Side-chain replacements in a nanobody against a DNA ligase BRCT domain

The starting design was a 122-residue nanobody (VHH) directed at the BRCT domain of DNA ligase from Zymomonas mobilis subsp. mobilis.

Target sequence: LASSPLSGKIIVFTGSLQKITRDEAKRQAENLGAKVASSVSKKTNLVVAGEAAGSKLSKAKELDISIIDEDRWHRIVENDGQDSIKI

Starting design: QLQLVESGGGLVQPGGSLRLSCEASGFTVDYNRMGWYRQAPGKQRELVAFILLNGKTNYADSVKGRFTISRDNAKNTVYLQMNSLRPEDTAIYYCATSSIFGGPRRLPFDYWGKGTPVTVSS

Predicted starting complex, target first:
Amino acid sequence: LASSPLSGKIIVFTGSLQKITRDEAKRQAENLGAKVASSVSKKTNLVVAGEAAGSKLSKAKELDISIIDEDRWHRIVENDGQDSIKI
Amino acid sequence: QLQLVESGGGLVQPGGSLRLSCEASGFTVDYNRMGWYRQAPGKQRELVAFILLNGKTNYADSVKGRFTISRDNAKNTVYLQMNSLRPEDTAIYYCATSSIFGGPRRLPFDYWGKGTPVTVSS
């Protein structure tokens, strides 16, 4: 069992992903220990917004849940779940 | 990579005003909580103000009514308008955001810039 920063986190994908399917994105997240939900709730940790994201993006903002775009998602996956936060 | 760059600090007399700016890169400012911390010499860092993704704001009691946090999404910039400044406001002011791995209500912020110094001197 890999230990990653995404382990135990709840992720929602929204909008049109341009490089992978939703099923592929879900597998990537689950391989890193995350759970993928179909709707945004107070328990959601991260929303990954593709193009033309709709009500899930709006709900994430309403609930103050962090949002990233698809490119940032791909970089996180390339780094085994680590966000590229550097100064 | 993510960066937060603060500017607008300086020396000001009591009762004066300053506007601090924080330009973000590598992420969109209304996709995360944004806030301002300050740290005076010899004191612990304190959260001054924050703005939620939906635009709601919150302030420490010590600055309420005098400071205003805002953002300009087109410039990807967050501001802290500081009015009626007092010597007690002297500190290094840091723009901050939270980790993407936190959920709602996650505090304190855990990523911040280099800071911009503010000195309020009589």

All structures and binding outcomes here were computed, not measured. Residues are numbered sequentially along each chain, without an antibody numbering scheme.

At the start, all three binding loops met the target. In CDR1, D30 formed a salt bridge with target K61, while Y31 lay against target L57, K61 and I67 and made a backbone-to-backbone hydrogen bond with I67. Binder R33 formed a salt bridge with target D64, a loop residue also contacted by L52 and L53 of CDR2. In CDR3, I100 rested against target L46, S66, I68 and D83, and F101 against target P5, L6 and D83. Binder Y111 and framework residue L2 reached the target's C-terminal tail. Each variant was made from the best design so far and compared with it, and every replacement was in the binder.

1. The Y111->M variant was classified as roughly neutral for predicted affinity. The CDR3 tyrosine had contacted target I85 and I87 and hydrogen-bonded to the backbone of target K86, whereas methionine kept only the I85 contact. Losing the rest made little difference, which suggests that the very end of the target's tail contributed little. The starting design was retained.

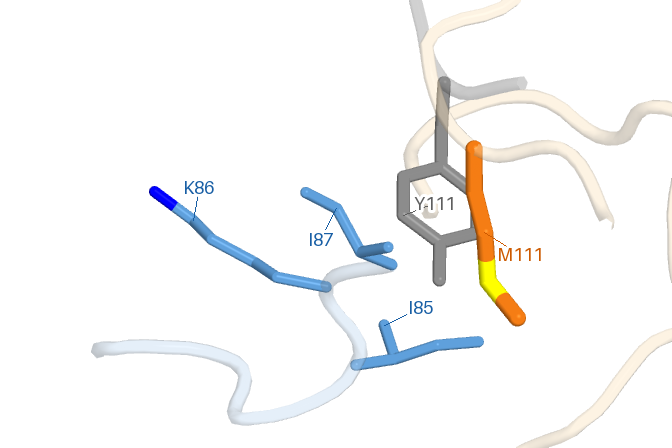
Y111->M beside target I85, K86 and I87, with the old side chain in gray, the new one in orange and target residues in blue. Dashes in these pictures mark polar contacts in a single prediction; some don't hold up in repeat predictions, and the text doesn't count them.

2. The bottom line on F27->Y/N54->D was poorer predicted binding. F27 in CDR1 had grazed target R72, and N54 in CDR2 had grazed target K61 and E62. The variant could not be placed reliably, so its contacts were unknown. A new negative charge near target E62 may have been unfavorable, but the effects of the two replacements could not be separated. Neither was kept.

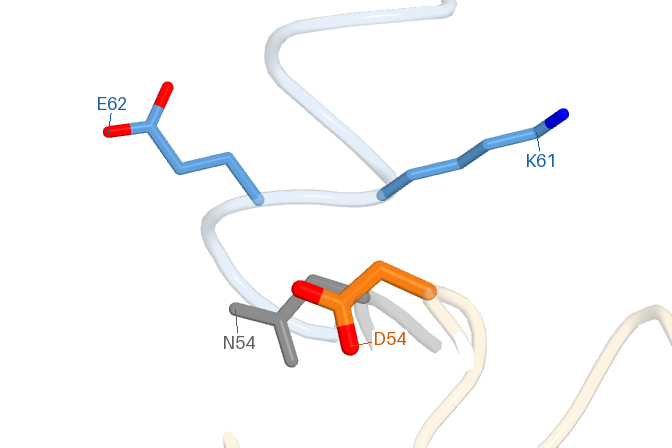
N54->D with target K61 and E62.

3. In the Y31->L/R106->Y variant, the binder's modelled hold on the target was far weaker. Y31 had lain against target L57, K61 and I67, while R106 in CDR3 had no stable partner. No dependable arrangement emerged for the variant, and it was dropped. Loss of the broad aromatic ring at position 31 is the more plausible cause, although it was not tested alone.

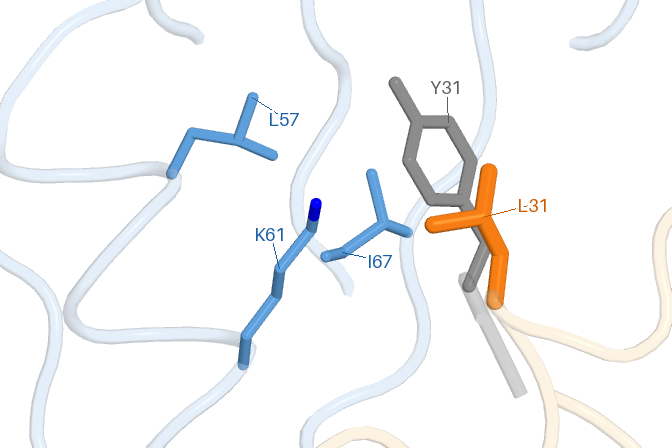
Y31->L with target L57, K61 and I67.

4. The N54->E variant was classified as reducing predicted affinity, and was discarded. Asparagine had lightly touched target K61 and E62, and the glutamate variant gave no trustworthy pose. Both variants with an acid at this position had now fared worse, so repulsion from target E62 may have outweighed any attraction to the lysine beside it.

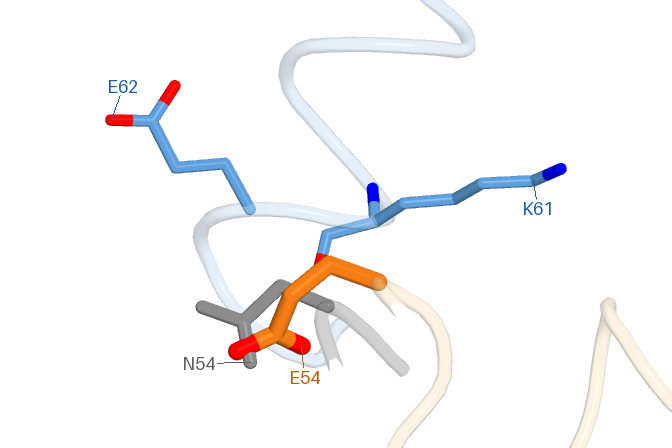
N54->E with target K61 and E62.

5. The bottom line on S99->G was that predicted binding was essentially unaffected. This CDR3 serine had only brushed target S66, and glycine brushed target S66 and D83. Binder F101 shifted from target P5 toward N45 and L46, and binder L4 gained contact with target I87. The rearrangement brought no net benefit, so serine stayed.

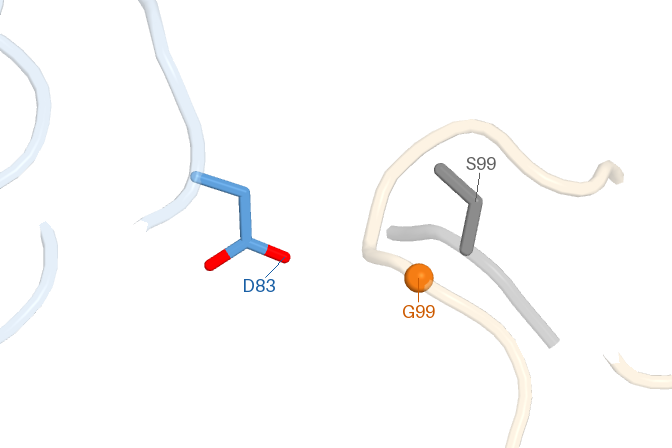
S99->G with target D83.

6. In the F101->W variant, the predicted hold on the target was about the same. Tryptophan kept the contact with target L6 and a backbone hydrogen bond to target K9, but traded target P5 and D83 for packing against K9, L46 and I76. Binder Y31 also reached target I68. This largely hydrophobic patch seemed to accept either aromatic ring, and phenylalanine was retained.

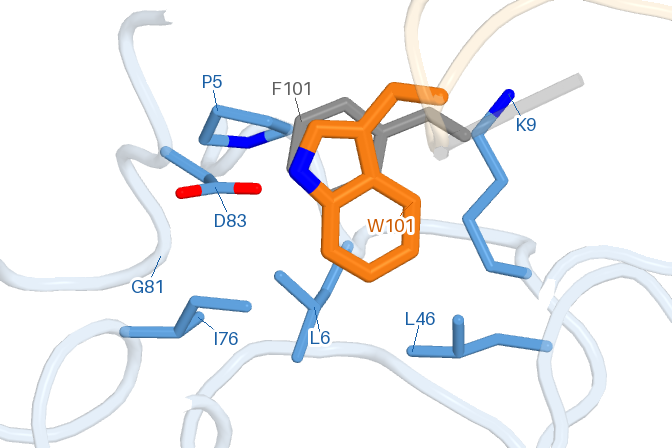
F101->W with target P5, L6, K9, L46, I76 and D83.

7. The R105->G variant was classified as enhancing predicted affinity. Neither arginine nor glycine made a lasting target contact from this CDR3 position, so contacts did not explain the gain. Glycine can adopt backbone angles that other residues find costly, and it may have let the loop settle more comfortably. This variant became the best design so far.

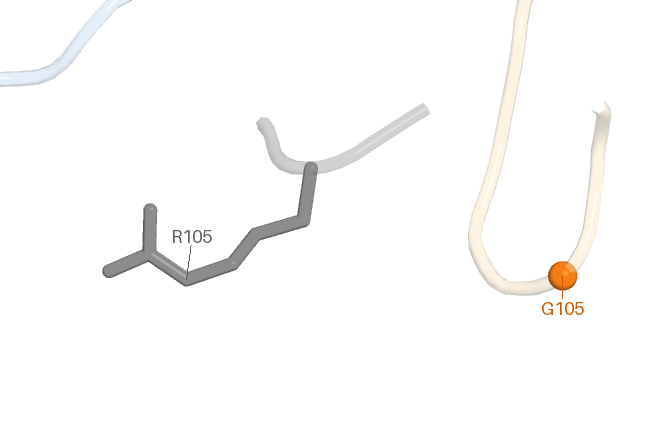
R105->G, with the old binder laid onto the new pose and no target residue near enough to be drawn.

8. The bottom line on D30->E/F101->L was poorer predicted binding. Glutamate preserved the salt bridge with target K61. Leucine still met target P5 and L6, but not I76 and D83, which phenylalanine reached in the best design so far. Binder I100 gained a backbone hydrogen bond to target S66, while binder N32 lost a hydrogen bond to that serine, and binder Y31 lost both its contact with target L57 and its backbone bond with I67. Either replacement could have been responsible, and both were dropped.

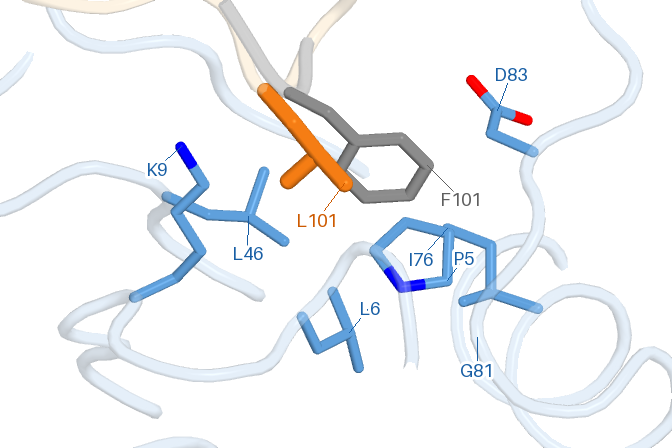
F101->L with target P5, L6, K9, I76 and D83.

9. In the L52->P/G102->E variant, the computed hold on the target was weaker. Leucine had rested against target D64, which proline hardly reached, and glutamate lost the faint contact that G102 in CDR3 had with target N45. New contacts from binder Y31 to target I68 and binder N54 to target E62 came with the loss of those from binder N32 to target S66 and binder I100 to target R72. Proline may have strained CDR2, though its effect was not isolated. The pair was rejected.

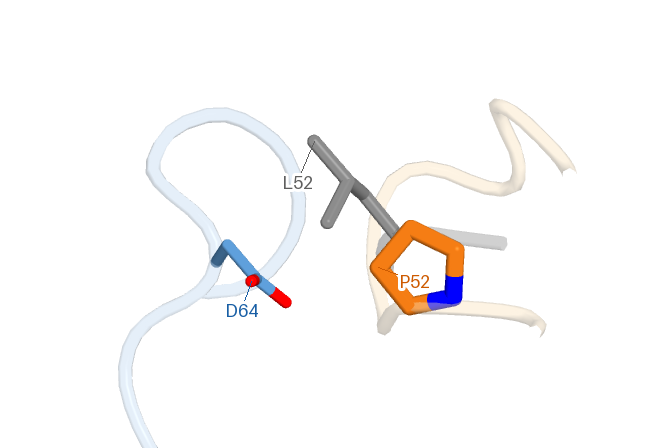
L52->P with target D64.

10. The D30->E variant, now without a second replacement, was classified as reducing predicted affinity. Glutamate kept the salt bridge and also lay against target K61, but the hydrogen bond from binder N32 to target S66 disappeared. The charge was the same, so the extra methylene group probably suited the local geometry less well. Aspartate stayed.

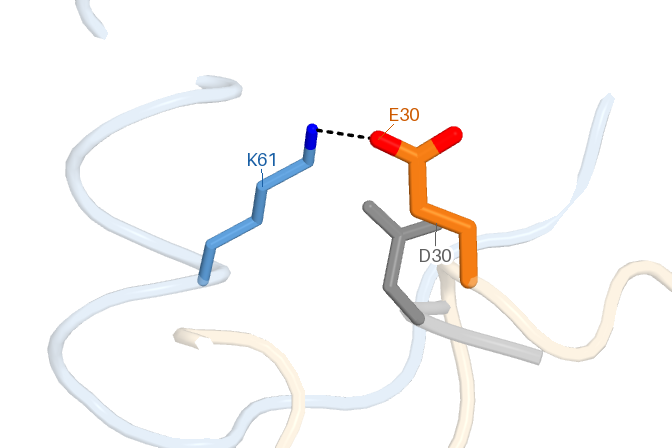
D30->E with target K61.

11. The bottom line on L53->I/P108->E was improved predicted binding. Isoleucine kept leucine's contacts with target K61 and D64, including the backbone hydrogen bond, and met target I65 in place of I67. Binder R33 gained a hydrogen bond to the backbone of target D64, and binder N54 settled against target E62. Position 108 in CDR3 had no persistent contact before or after. Isoleucine branches closer to the backbone and may have fitted this target loop more snugly, but the credit belongs to the pair. Both joined G105 in the best design so far.

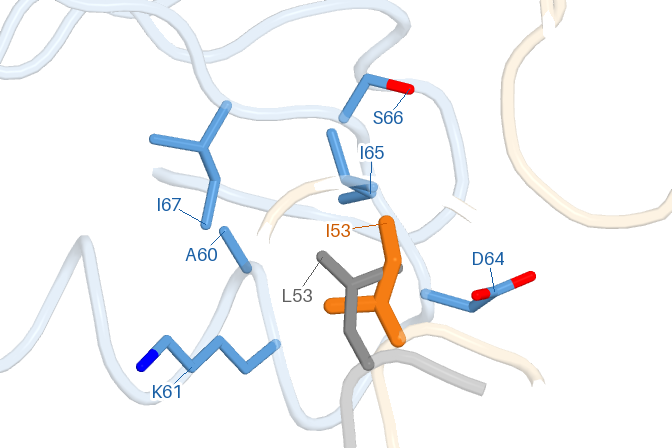
L53->I with target K61, D64, I65 and I67.

12. With D30->E made on this new background, the predicted hold on the target was weaker. Both acids formed the salt bridge with target K61 and nothing else changed, leaving the loss unexplained by contacts. Glutamate was again rejected, and the repeat suggested that side-chain length mattered here even when the charge pairing survived.

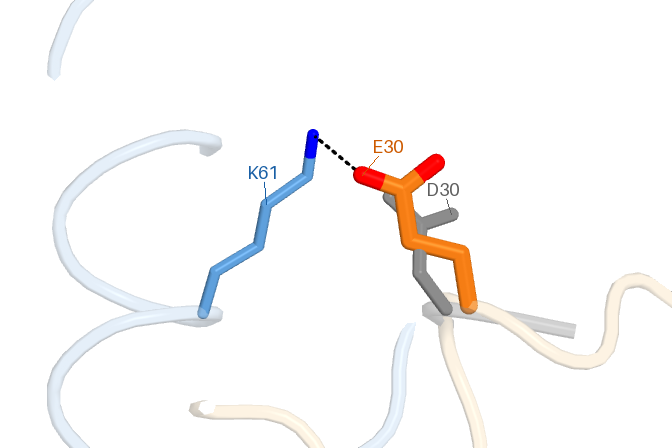
D30->E beside target K61.

13. The G102->A variant was classified as enhancing predicted affinity. Glycine and alanine both only skimmed target N45, so no new contact accounted for the result. A methyl group restricts backbone freedom while adding little bulk, which may have lowered the cost of ordering CDR3. A102 was carried forward with I53, G105 and E108.

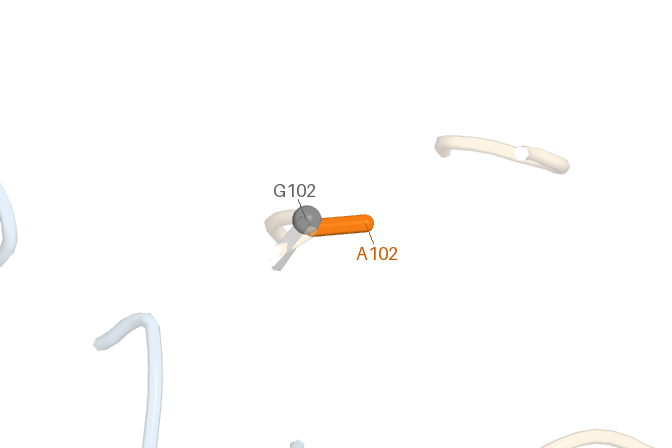
G102->A, with no target residue near enough to be drawn.

14. The bottom line on Y31->F/G103->F was far poorer predicted binding. F31 kept tyrosine's contacts with target K61 and I67, including the backbone bond, and position 103 in CDR3 still only grazed target N45. However, binder D30 lost its salt bridge with target K61, and binder N32 its hydrogen bond to target S66. The missing hydroxyl, the new bulk in CDR3 or both may have unsettled CDR1. Neither replacement was kept.

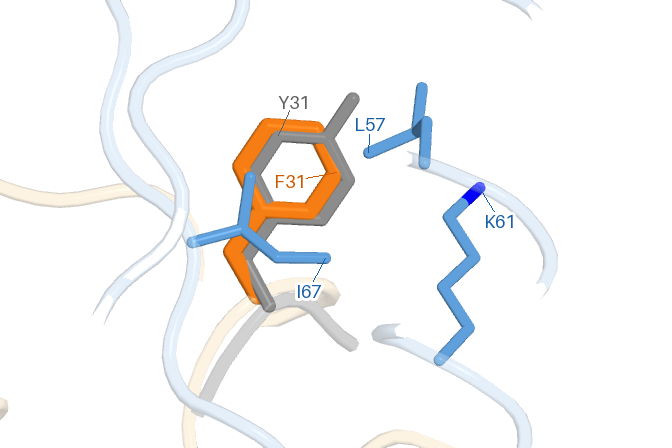
Y31->F with target L57, K61 and I67.

15. In the I53->Y variant, the modelled hold on the target was much weaker. Isoleucine had nestled among target K61, D64 and I65, whereas the tyrosine variant could not be positioned with confidence. Since both leucine and isoleucine had been accommodated, the large, rigid ring was probably too much for this site. Isoleucine stayed.

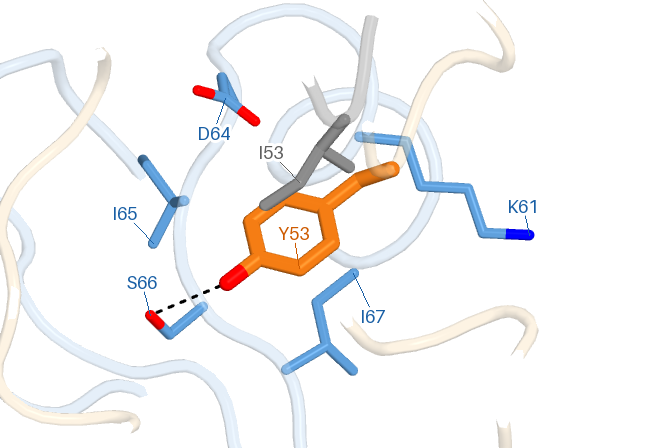
I53->Y with target K61, D64, I65, S66 and I67.

16. The Y31->G variant was classified as greatly reducing predicted affinity, and was discarded. Glycine preserved the backbone hydrogen bond with target I67 but had no side chain to lay against K61 and I67. Binder N32 lost its bond to target S66, and a new contact between binder Y111 and target K86 did not compensate. This single replacement indicated that the backbone bond was not enough without tyrosine's side chain.

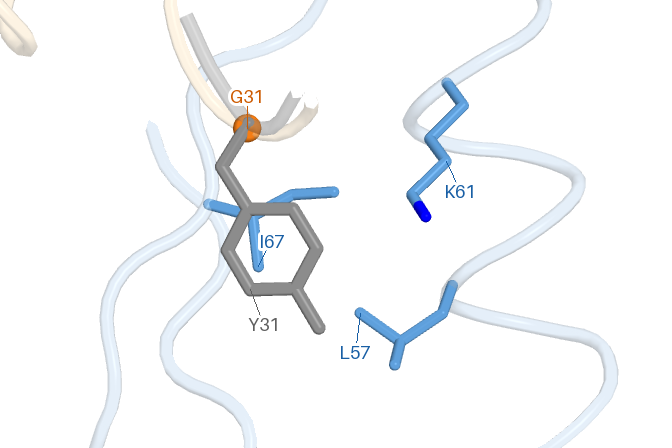
Y31->G with target L57, K61 and I67.

17. The bottom line on I100->L/F101->L was poorer predicted binding. I100 had contacted target L46, S66, I68, R72 and D83, whereas leucine lay against only I68 and D83, with a backbone hydrogen bond to S66. At position 101, leucine kept target P5 and L6, exchanged D83 for K9 and L46, and lost the backbone bond that phenylalanine had by then made to target N45. Both positions stayed hydrophobic, so shape was the likely difference. The pair was dropped.

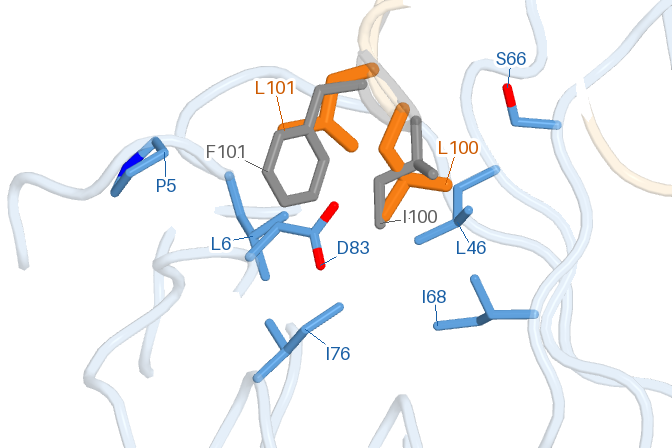
I100->L/F101->L with target P5, L6, L46, S66, I68 and D83.

18. In the D30->W/L52->K variant, the predicted hold on the target was far weaker. Tryptophan gave up the salt bridge with target K61 and found no stable contact in return. Lysine lay against target D64 as leucine had, but formed no salt bridge despite its opposite charge. Binder N32 also lost its bond to target S66. Removing a paired charge while adding an unpaired one probably hurt, and both replacements were rejected.

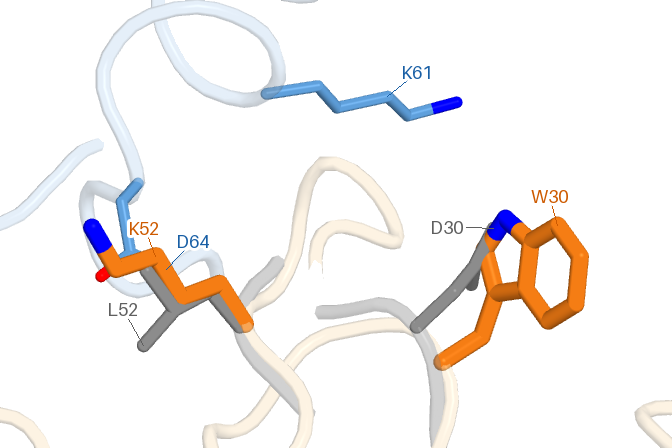
D30->W/L52->K with target K61 and D64.

19. The G26->M/I100->L variant was classified as greatly reducing predicted affinity. G26 in CDR1 had lightly touched target R72 and I85, and methionine made no lasting contact. L100 again made a backbone bond to target S66 but lost L46 and R72. Binder Y31 lost its backbone bond with target I67, binder N32 its bond to target S66, and binder I53 its contact with target I65. The disturbance spanned all three loops and could not be assigned to one replacement. Neither was kept.

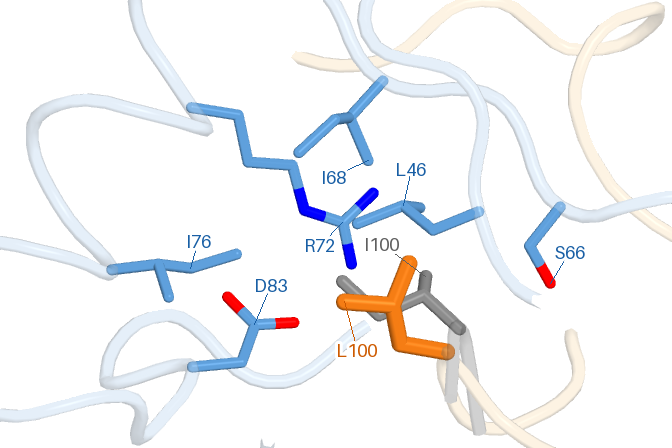
I100->L with target L46, S66, I68, R72 and D83.

The best design overall was variant 13, which carried L53->I/G102->A/R105->G/P108->E. It was predicted to bind far better than the starting design, and its interface was modelled with moderate confidence.

Final design: QLQLVESGGGLVQPGGSLRLSCEASGFTVDYNRMGWYRQAPGKQRELVAFILINGKTNYADSVKGRFTISRDNAKNTVYLQMNSLRPEDTAIYYCATSSIFAGPGRLEFDYWGKGTPVTVSS

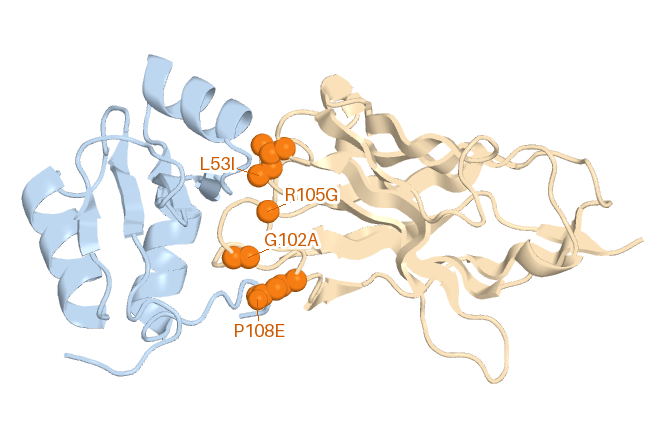
The whole final complex, with the target in pale blue, the binder in pale orange and the side chains that differ from the start as orange spheres.

The predictions favored a binder that grips the target from K61 to I68, where a helix runs through a loop into a strand. In CDR1, that meant a short acid at position 30 for target K61, tyrosine at 31 against target K61 and I67, and N32 and R33 bonding to target S66 and D64 respectively. The N32 bond vanished in many of the poorer variants and may signal a well-seated loop. In CDR2, the preference was for aliphatic side chains at 52 and 53 around target D64, and neutral asparagine at 54 beside target E62. In CDR3, it was for isoleucine at 100 against target L46 and I68, and an aromatic ring at 101 near target L6. Small residues at 102 and 105 helped without adding contacts, while position 111 tolerated methionine.

The single replacements argued against lengthening the acid at 30, removing the side chain at 31, placing a bulky ring at 53 or putting an acid at 54. Leucine at 100 or 101, proline or lysine at 52, and leucine or phenylalanine at 31 also appeared only in variants with poorer predicted binding, but always alongside another replacement, so those cautions are less certain.